# Fitting a nanobody to a putative Hyphomicrobiales nuclease

We start with a nanobody whose CDR2, CDR3 and framework rest against a putative nuclease from a predicted toxin-antitoxin system of Hyphomicrobiales. Every structure and outcome here is a model's prediction, plausible but not checked by experiment.

The target: MRFVVDMNLSPVWTDVLRSDGHDAVHWQDLGPRHARDEEILTRAGEDSRVILTADLDFGEAVVRGRLTAPSVVQLRCGNVDPAEVGQAVLAALREAGGALAGGAVLTIDKDRSRMRRGQQSTSSTDPSDG

The starting binder: QVQLQESGGGSVQAGGSLKLSCAASGRTSNINSMGWFRQAPGQDREFVATILWGGIPLYADSVKGRFTISRDNAKNTGYLQMNSLKPEDTAVYYCAAPERLNRRTNRWENYWGQGTQVTVSS

Predicted starting complex, target first:
Amino acid sequence: MRFVVDMNLSPVWTDVLRSDGHDAVHWQDLGPRHARDEEILTRAGEDSRVILTADLDFGEAVVRGRLTAPSVVQLRCGNVDPAEVGQAVLAALREAGGALAGGAVLTIDKDRSRMRRGQQSTSSTDPSDG
Amino acid sequence: QVQLQESGGGSVQAGGSLKLSCAASGRTSNINSMGWFRQAPGQDREFVATILWGGIPLYADSVKGRFTISRDNAKNTGYLQMNSLKPEDTAVYYCAAPERLNRRTNRWENYWGQGTQVTVSS
């Protein structure tokens, strides 16, 4: 998958994602360091990149706006140190697979992950989340 | 401020081995991970390996099983053992150490070494 890592996460997260075969860039290499969330959402959608963030505002924008892009992965692990949670995040991404498309919002916390969508999709593989 | 210095590069025949070193000096308490990246002529810089805090290694698919990253915290030095080298591994290899977010500039700073050449001949 293709990712953009938000400013609130270390660039080391691009190494984590790349170690599992993903194409990852950090936002500071794409746009203004003080960009508003709307600019990041727009650019990620245009570039077909999933946003990785420690902020819940992106997911709310996707759901509330009924967006079909971008998809968002939100870390609510408390500790977002790649050494502490990196392998668990990679495992959650592999579990989600293709379901991380079309404006999906995956929330990862300490012991589970949950998915929501901005616009209804008929191809969900885990209807119990919804 | 951290300074990084790579060493151990050189020329080998395909199938050979090299061990790269990255010595860190200065305010090394700021270093929590160390990484290796490489750039061949006419190509973008690519991720090779990173060792995270606590010793967790990460590898690009192209080097898994052939390269081993390690770190000696007492010496503030990272290592990349490169075995079964191929001509495709020819590149300048760079050591990197990310810094914490600088909230004054809103910028994640990285320290980079000057690079060391690795040449693998067939």

Numbering runs sequentially along each chain, without an antibody scheme. The binder's F47, T50, L58 and K64 line a target helix carrying D15, V16, R18 and S19. In CDR2, L52 and I56 reach another helix at target A83. In CDR3, W108 lies against target L9, S10, P11 and Q28, while its neighbours meet the loop bearing R33.

## Around the target's V12 and A83

Our first step pairs I56L with P98S. The isoleucine rests on target A83, and the proline on V12. Predicted affinity decreases sharply. The model cannot place this variant reliably, so we have no contacts to explain the loss. We keep the starting design.

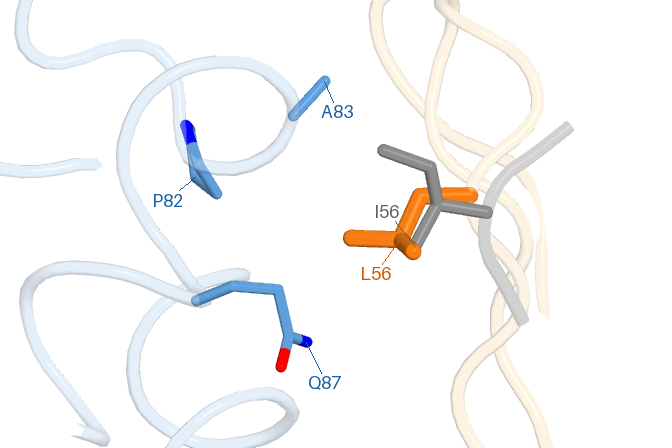
I56L near target P82, A83 and Q87, with the old side chain gray, the new one orange and target residues blue. Only one of the repeated predictions is pictured each time, with dashes for its possible hydrogen bonds; the description keeps to bonds found in a majority of the models.

Next come P98V and N110R, replacing the proline on target V12 and an asparagine with no lasting contact. Predicted affinity increases, and this becomes the current lead. V98 still covers V12, while R110 forms a salt bridge with target D15 and a hydrogen bond to the P11 backbone. That charge pairing is a plausible cause, though the mutations arrive together.

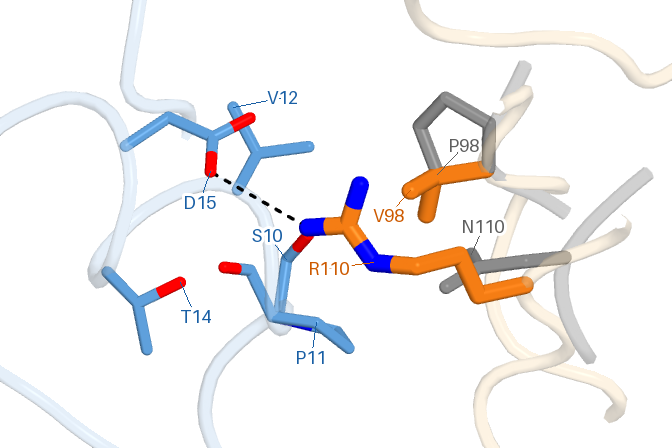
P98V and N110R beside target P11, V12 and D15.

In CDR1, N32E changes a residue that has no stable hold on the target. Predicted affinity stays about level, and the lead is unchanged. The glutamate hydrogen-bonds to target S10 and leans on V12, perhaps just repaying the cost of drawing a charge away from water.

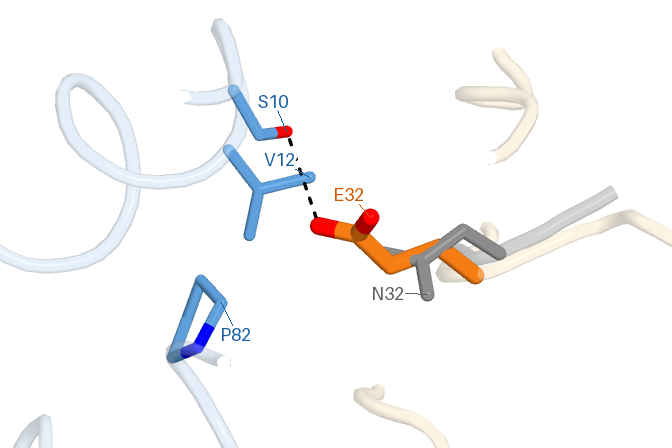
N32E with target S10, V12 and P82.

G54N puts a side chain on a CDR2 glycine that makes no regular target contact. Predicted affinity increases, so we carry N54 forward. It hydrogen-bonds to the backbone of target A83, and the binder's W53 now lies against D81 and A83, hydrogen-bonding to D81. The loop seems to settle into a better fit, although I56, R107 and W108 give up some contact.

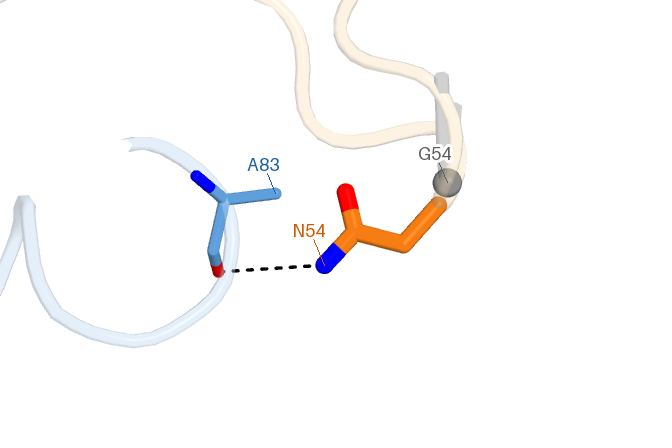
G54N beside target A83.

Now take V98Y with R110K. The valine covers target V12, and the arginine holds P11 and D15. There is little change in predicted affinity, and we keep V98 and R110. The lysine lets go of the target, but the tyrosine spans P11 and V12 and hydrogen-bonds to D15. One partner for D15 may be standing in for another.

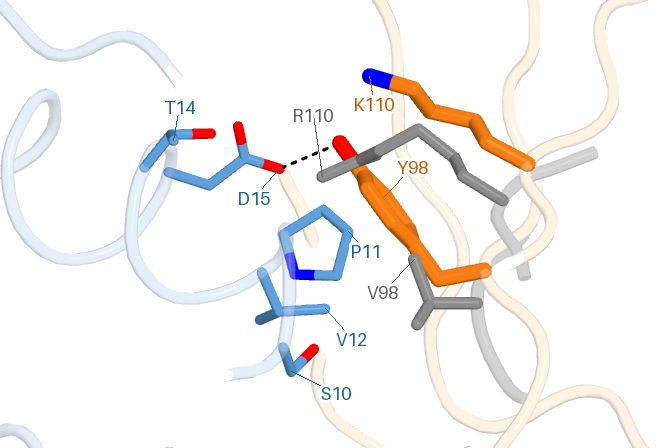
V98Y and R110K near target P11, V12 and D15.

L52F replaces the binder leucine lying against target A83 with an aromatic residue. The result is a large decrease in predicted affinity. The ring reaches target V12, P82 and A83, but the binder's T50 loses its hydrogen bond and packing with D15. Extra bulk probably disturbs the neighbouring fit.

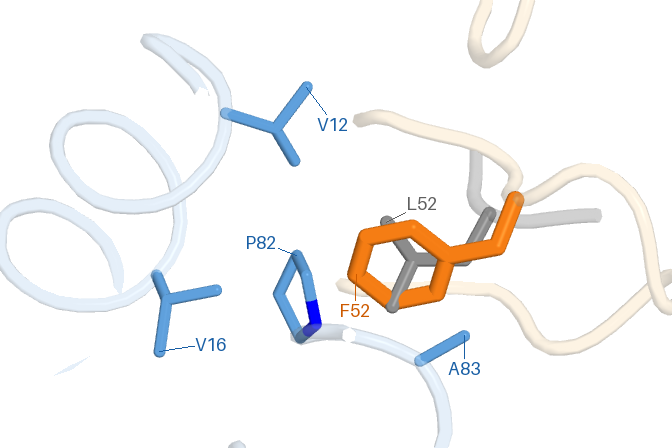
L52F among target V12, V16, P82 and A83.

## Along the D15 helix and nearby loops

This step combines L58T and Y59F. The leucine lies across target D15, V16 and S19, while the tyrosine only grazes S19. Predicted affinity decreases steeply. Both new residues merely brush the helix, T50 loses its bond to target D15, and W53 no longer packs against D81. Threonine may be too short, but the pair cannot establish that.

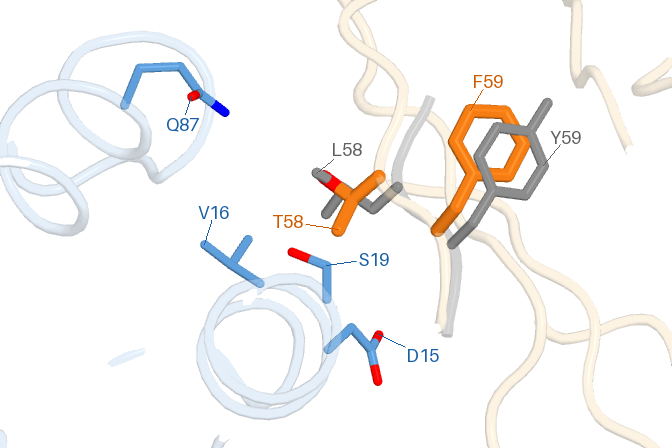
L58T and Y59F facing target D15, V16 and S19.

L58A, alone, trims that same helix-covering leucine to a methyl group. Predicted affinity again decreases greatly. Alanine makes no sustained contact, and the bond from T50 to target D15 disappears. Leucine therefore seems both to bury surface and to support a nearby polar interaction.

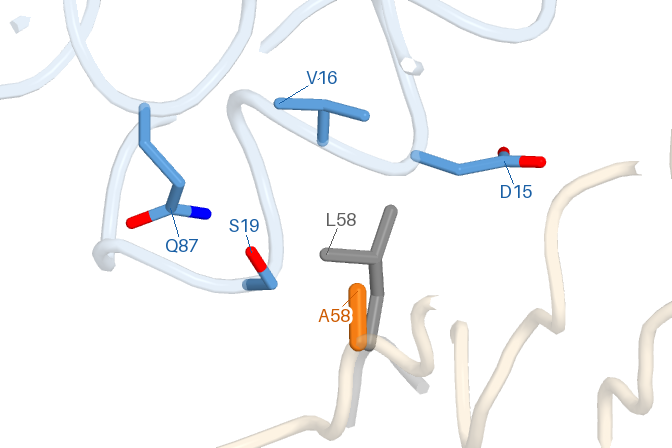
L58A opposite target D15, V16, S19 and Q87.

We return to N32E, now with R107Y. In the current lead, N32 skims target D81 and R107 has no settled partner. Predicted affinity increases, and both mutations stay. E32 hydrogen-bonds to target S10, Y107 rests against R33, and the binder's S33 meets V12, although R110 now sits near the positive target R18. Tyrosine plausibly suits R33 better than another arginine would. Still, N32E was neutral on a different lead, so we cannot cleanly assign the credit.

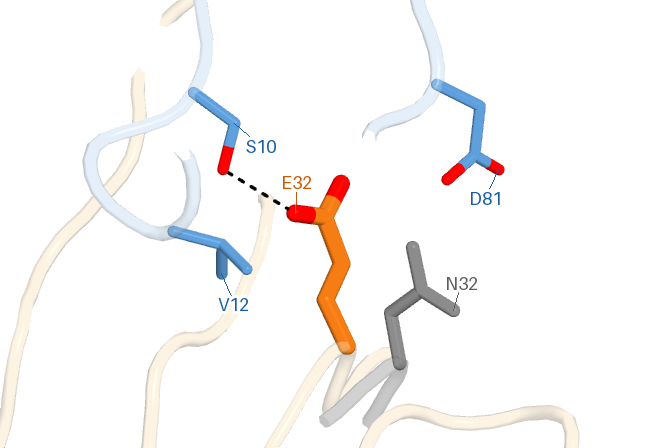
N32E with target S10, V12 and D81.

R110G removes the side chain that bonds to target P11 and D15 and lies near R18. Predicted affinity decreases. Glycine offers no contact, Y107 leaves target R33, and W108 shifts from N8 and L9 toward H26. The arginine's interactions apparently outweigh any repulsion from R18, and may help position CDR3.

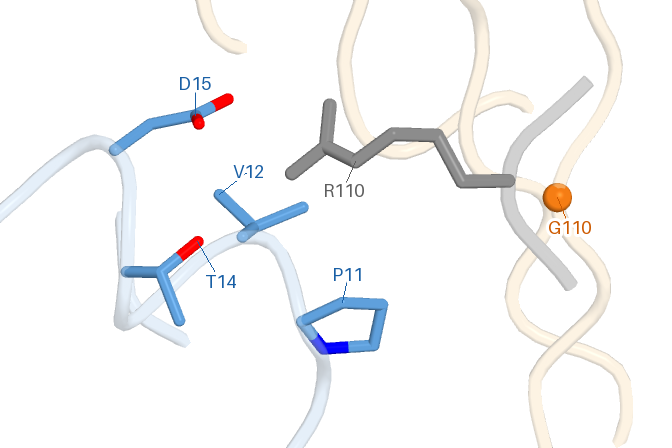
R110G beside target P11, T14 and D15.

With L58E, an acid replaces the leucine over target D15, V16 and S19. We see a marked decrease in predicted affinity. Glutamate hydrogen-bonds to target S19 and Q87, yet packing against D15 and V16 goes, as does the T50 bond. New hydrogen bonds seem a poor trade for nonpolar cover, particularly beside the negative D15.

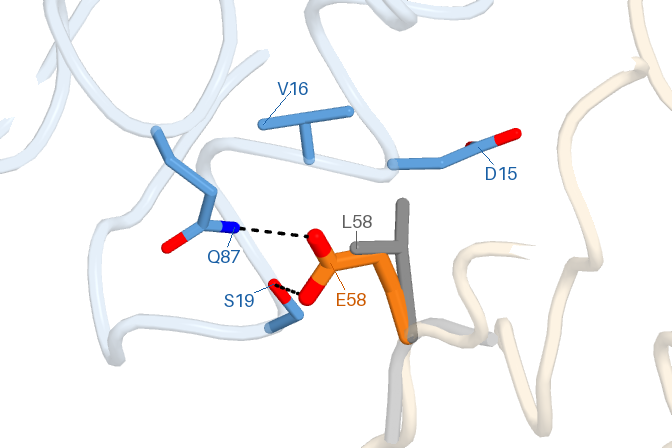
L58E facing target D15, V16, S19 and Q87.

## Across the CDR contacts

E32S and N54L change the binder residues that hydrogen-bond to target S10 and the A83 backbone, respectively. Predicted affinity decreases substantially. S32 only brushes target V12, while L54 and I56 rest on A83 and L52 reaches P82. The added packing apparently cannot replace the lost bonds, though we cannot say which matters more.

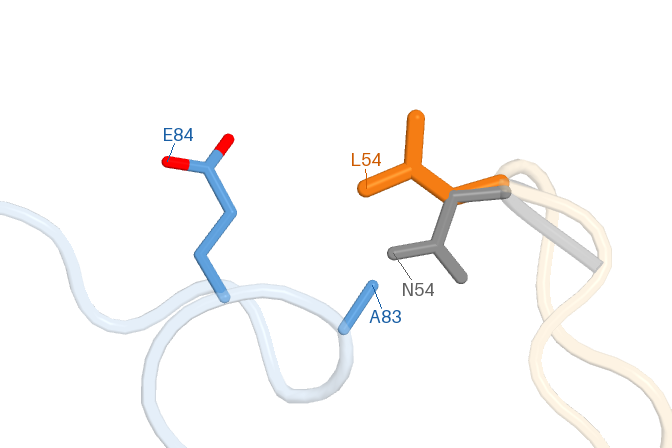
N54L next to target A83 and E84.

N106H alters a CDR3 residue in light contact with target M7 and N8. Predicted affinity is essentially unchanged, and we retain the asparagine. Histidine sits more fully against N8, a contact that seems to add little.

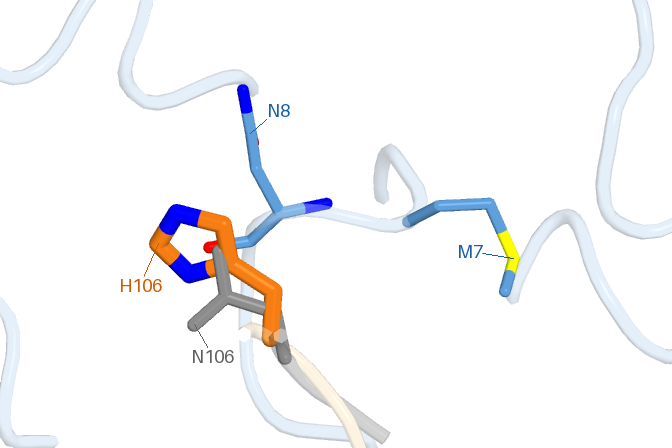
N106H alongside target M7 and N8.

Now consider S33T with L58I. The serine touches target V12, and the leucine spans D15, V16 and S19. Predicted affinity decreases sharply. T33 keeps V12, but I58 loses S19, and E32 loses its bond to target S10. Both replacements branch close to the backbone, and either could upset a snug fit.

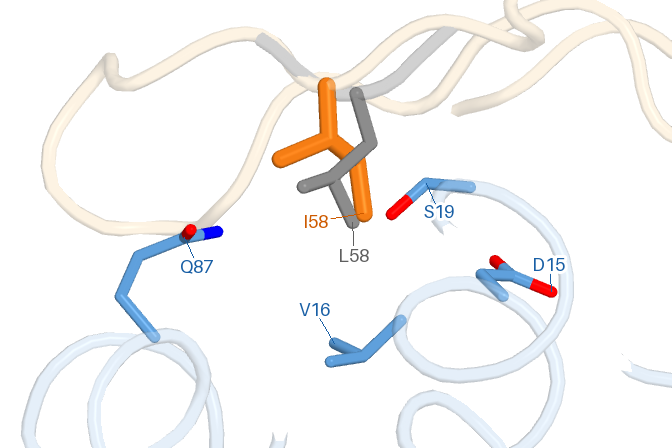
L58I against target D15, V16 and S19.

L52W and L58K replace the leucines on target A83 and the D15 helix. A large decrease in predicted affinity follows. No dependable binding arrangement emerges, so contacts cannot tell us why. The earlier single mutations make both bulk at 52 and loss of leucine at 58 reasonable suspects.

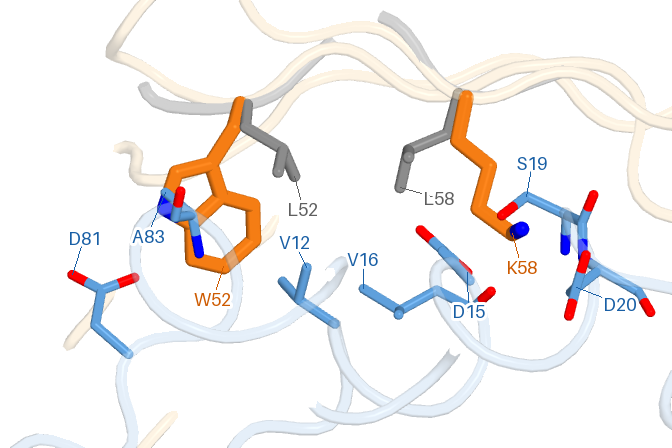
L52W and L58K laid onto the earlier design's pose, near target D15, V16, S19 and A83.

S33G comes with N106D, changing the serine on target V12 and the asparagine at the edge of M7 and N8. Predicted affinity holds roughly steady, and neither mutation is adopted. Glycine scarcely reaches V12, while aspartate settles against N8. These effects may be small, or they may cancel.

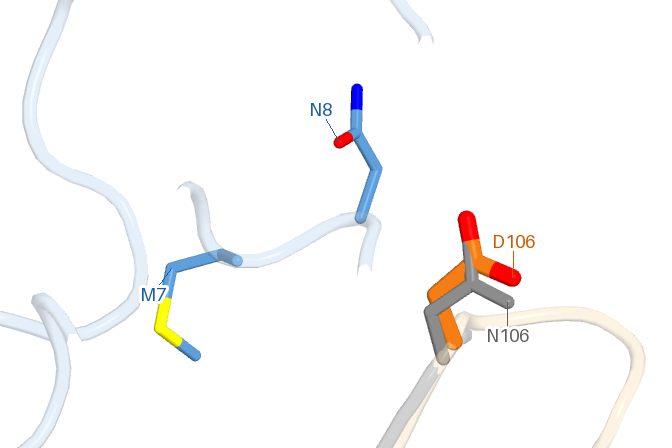
N106D beside target M7 and N8.

W108T and R110L change the tryptophan covering target N8 through P11 and the arginine bonded to P11 and D15. Predicted affinity decreases strongly. Threonine only skims S10 and P11, and leucine finds no lasting partner. The drop exceeds that for R110G, suggesting that the broad ring matters too, although no step changes it alone.

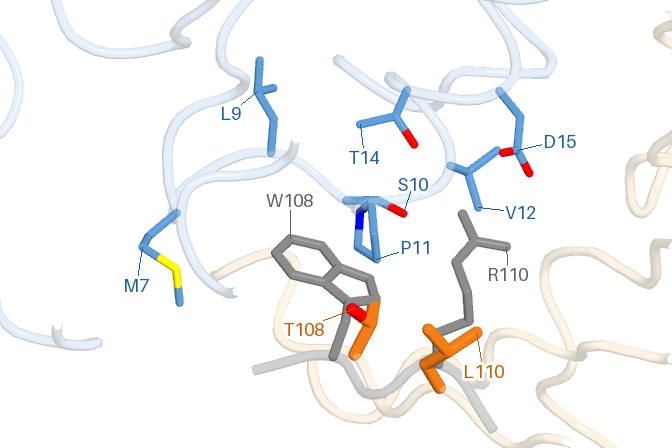
W108T and R110L near target L9, S10, P11 and D15.

## The whole interface

The best design carries N32E, G54N, P98V, R107Y and N110R. Its predicted affinity is far above that of the start, and its interface is modelled with confidence.

Its sequence: QVQLQESGGGSVQAGGSLKLSCAASGRTSNIESMGWFRQAPGQDREFVATILWNGIPLYADSVKGRFTISRDNAKNTGYLQMNSLKPEDTAVYYCAAVERLNRRTNYWERYWGQGTQVTVSS

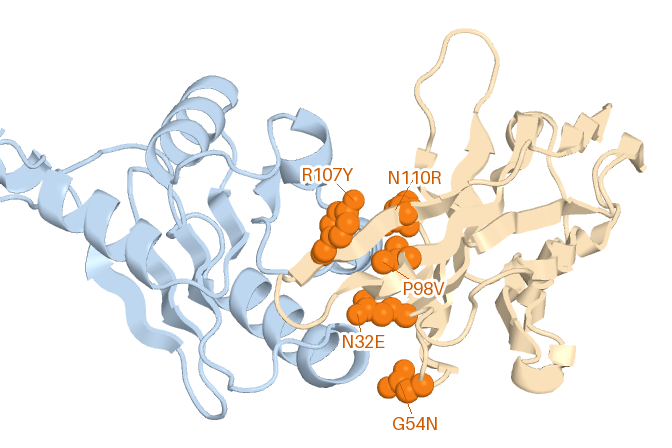
The final complex, with the target pale blue, the binder pale orange and side chains that differ from the start as orange spheres.

So what does this target want? Along its D15 helix, the predictions favor leucine at binder position 58, with T50 hydrogen-bonded to D15. F47 and K64 also line this helix, but go untested. A CDR3 partner for D15 is favored too: R110 alongside a nonpolar V98, or, about equally, Y98 in combination with K110.

Near target D81 and A83, the favored arrangement is a modestly sized L52, an aromatic W53 and an N54 that bonds to the backbone. At the target's loops, it places the binder's W108 over N8 through P11, E32 at S10, and Y107 against R33, which also forms a salt bridge with the binder's E109. Much of that evidence comes from paired mutations. Binder position 106 appears tolerant.

The predictions argue against shortening or charging position 58, putting a large ring at 52, or stripping away the side chains at 108 and 110. They also caution against any new contact that comes at the expense of the fit around target D15.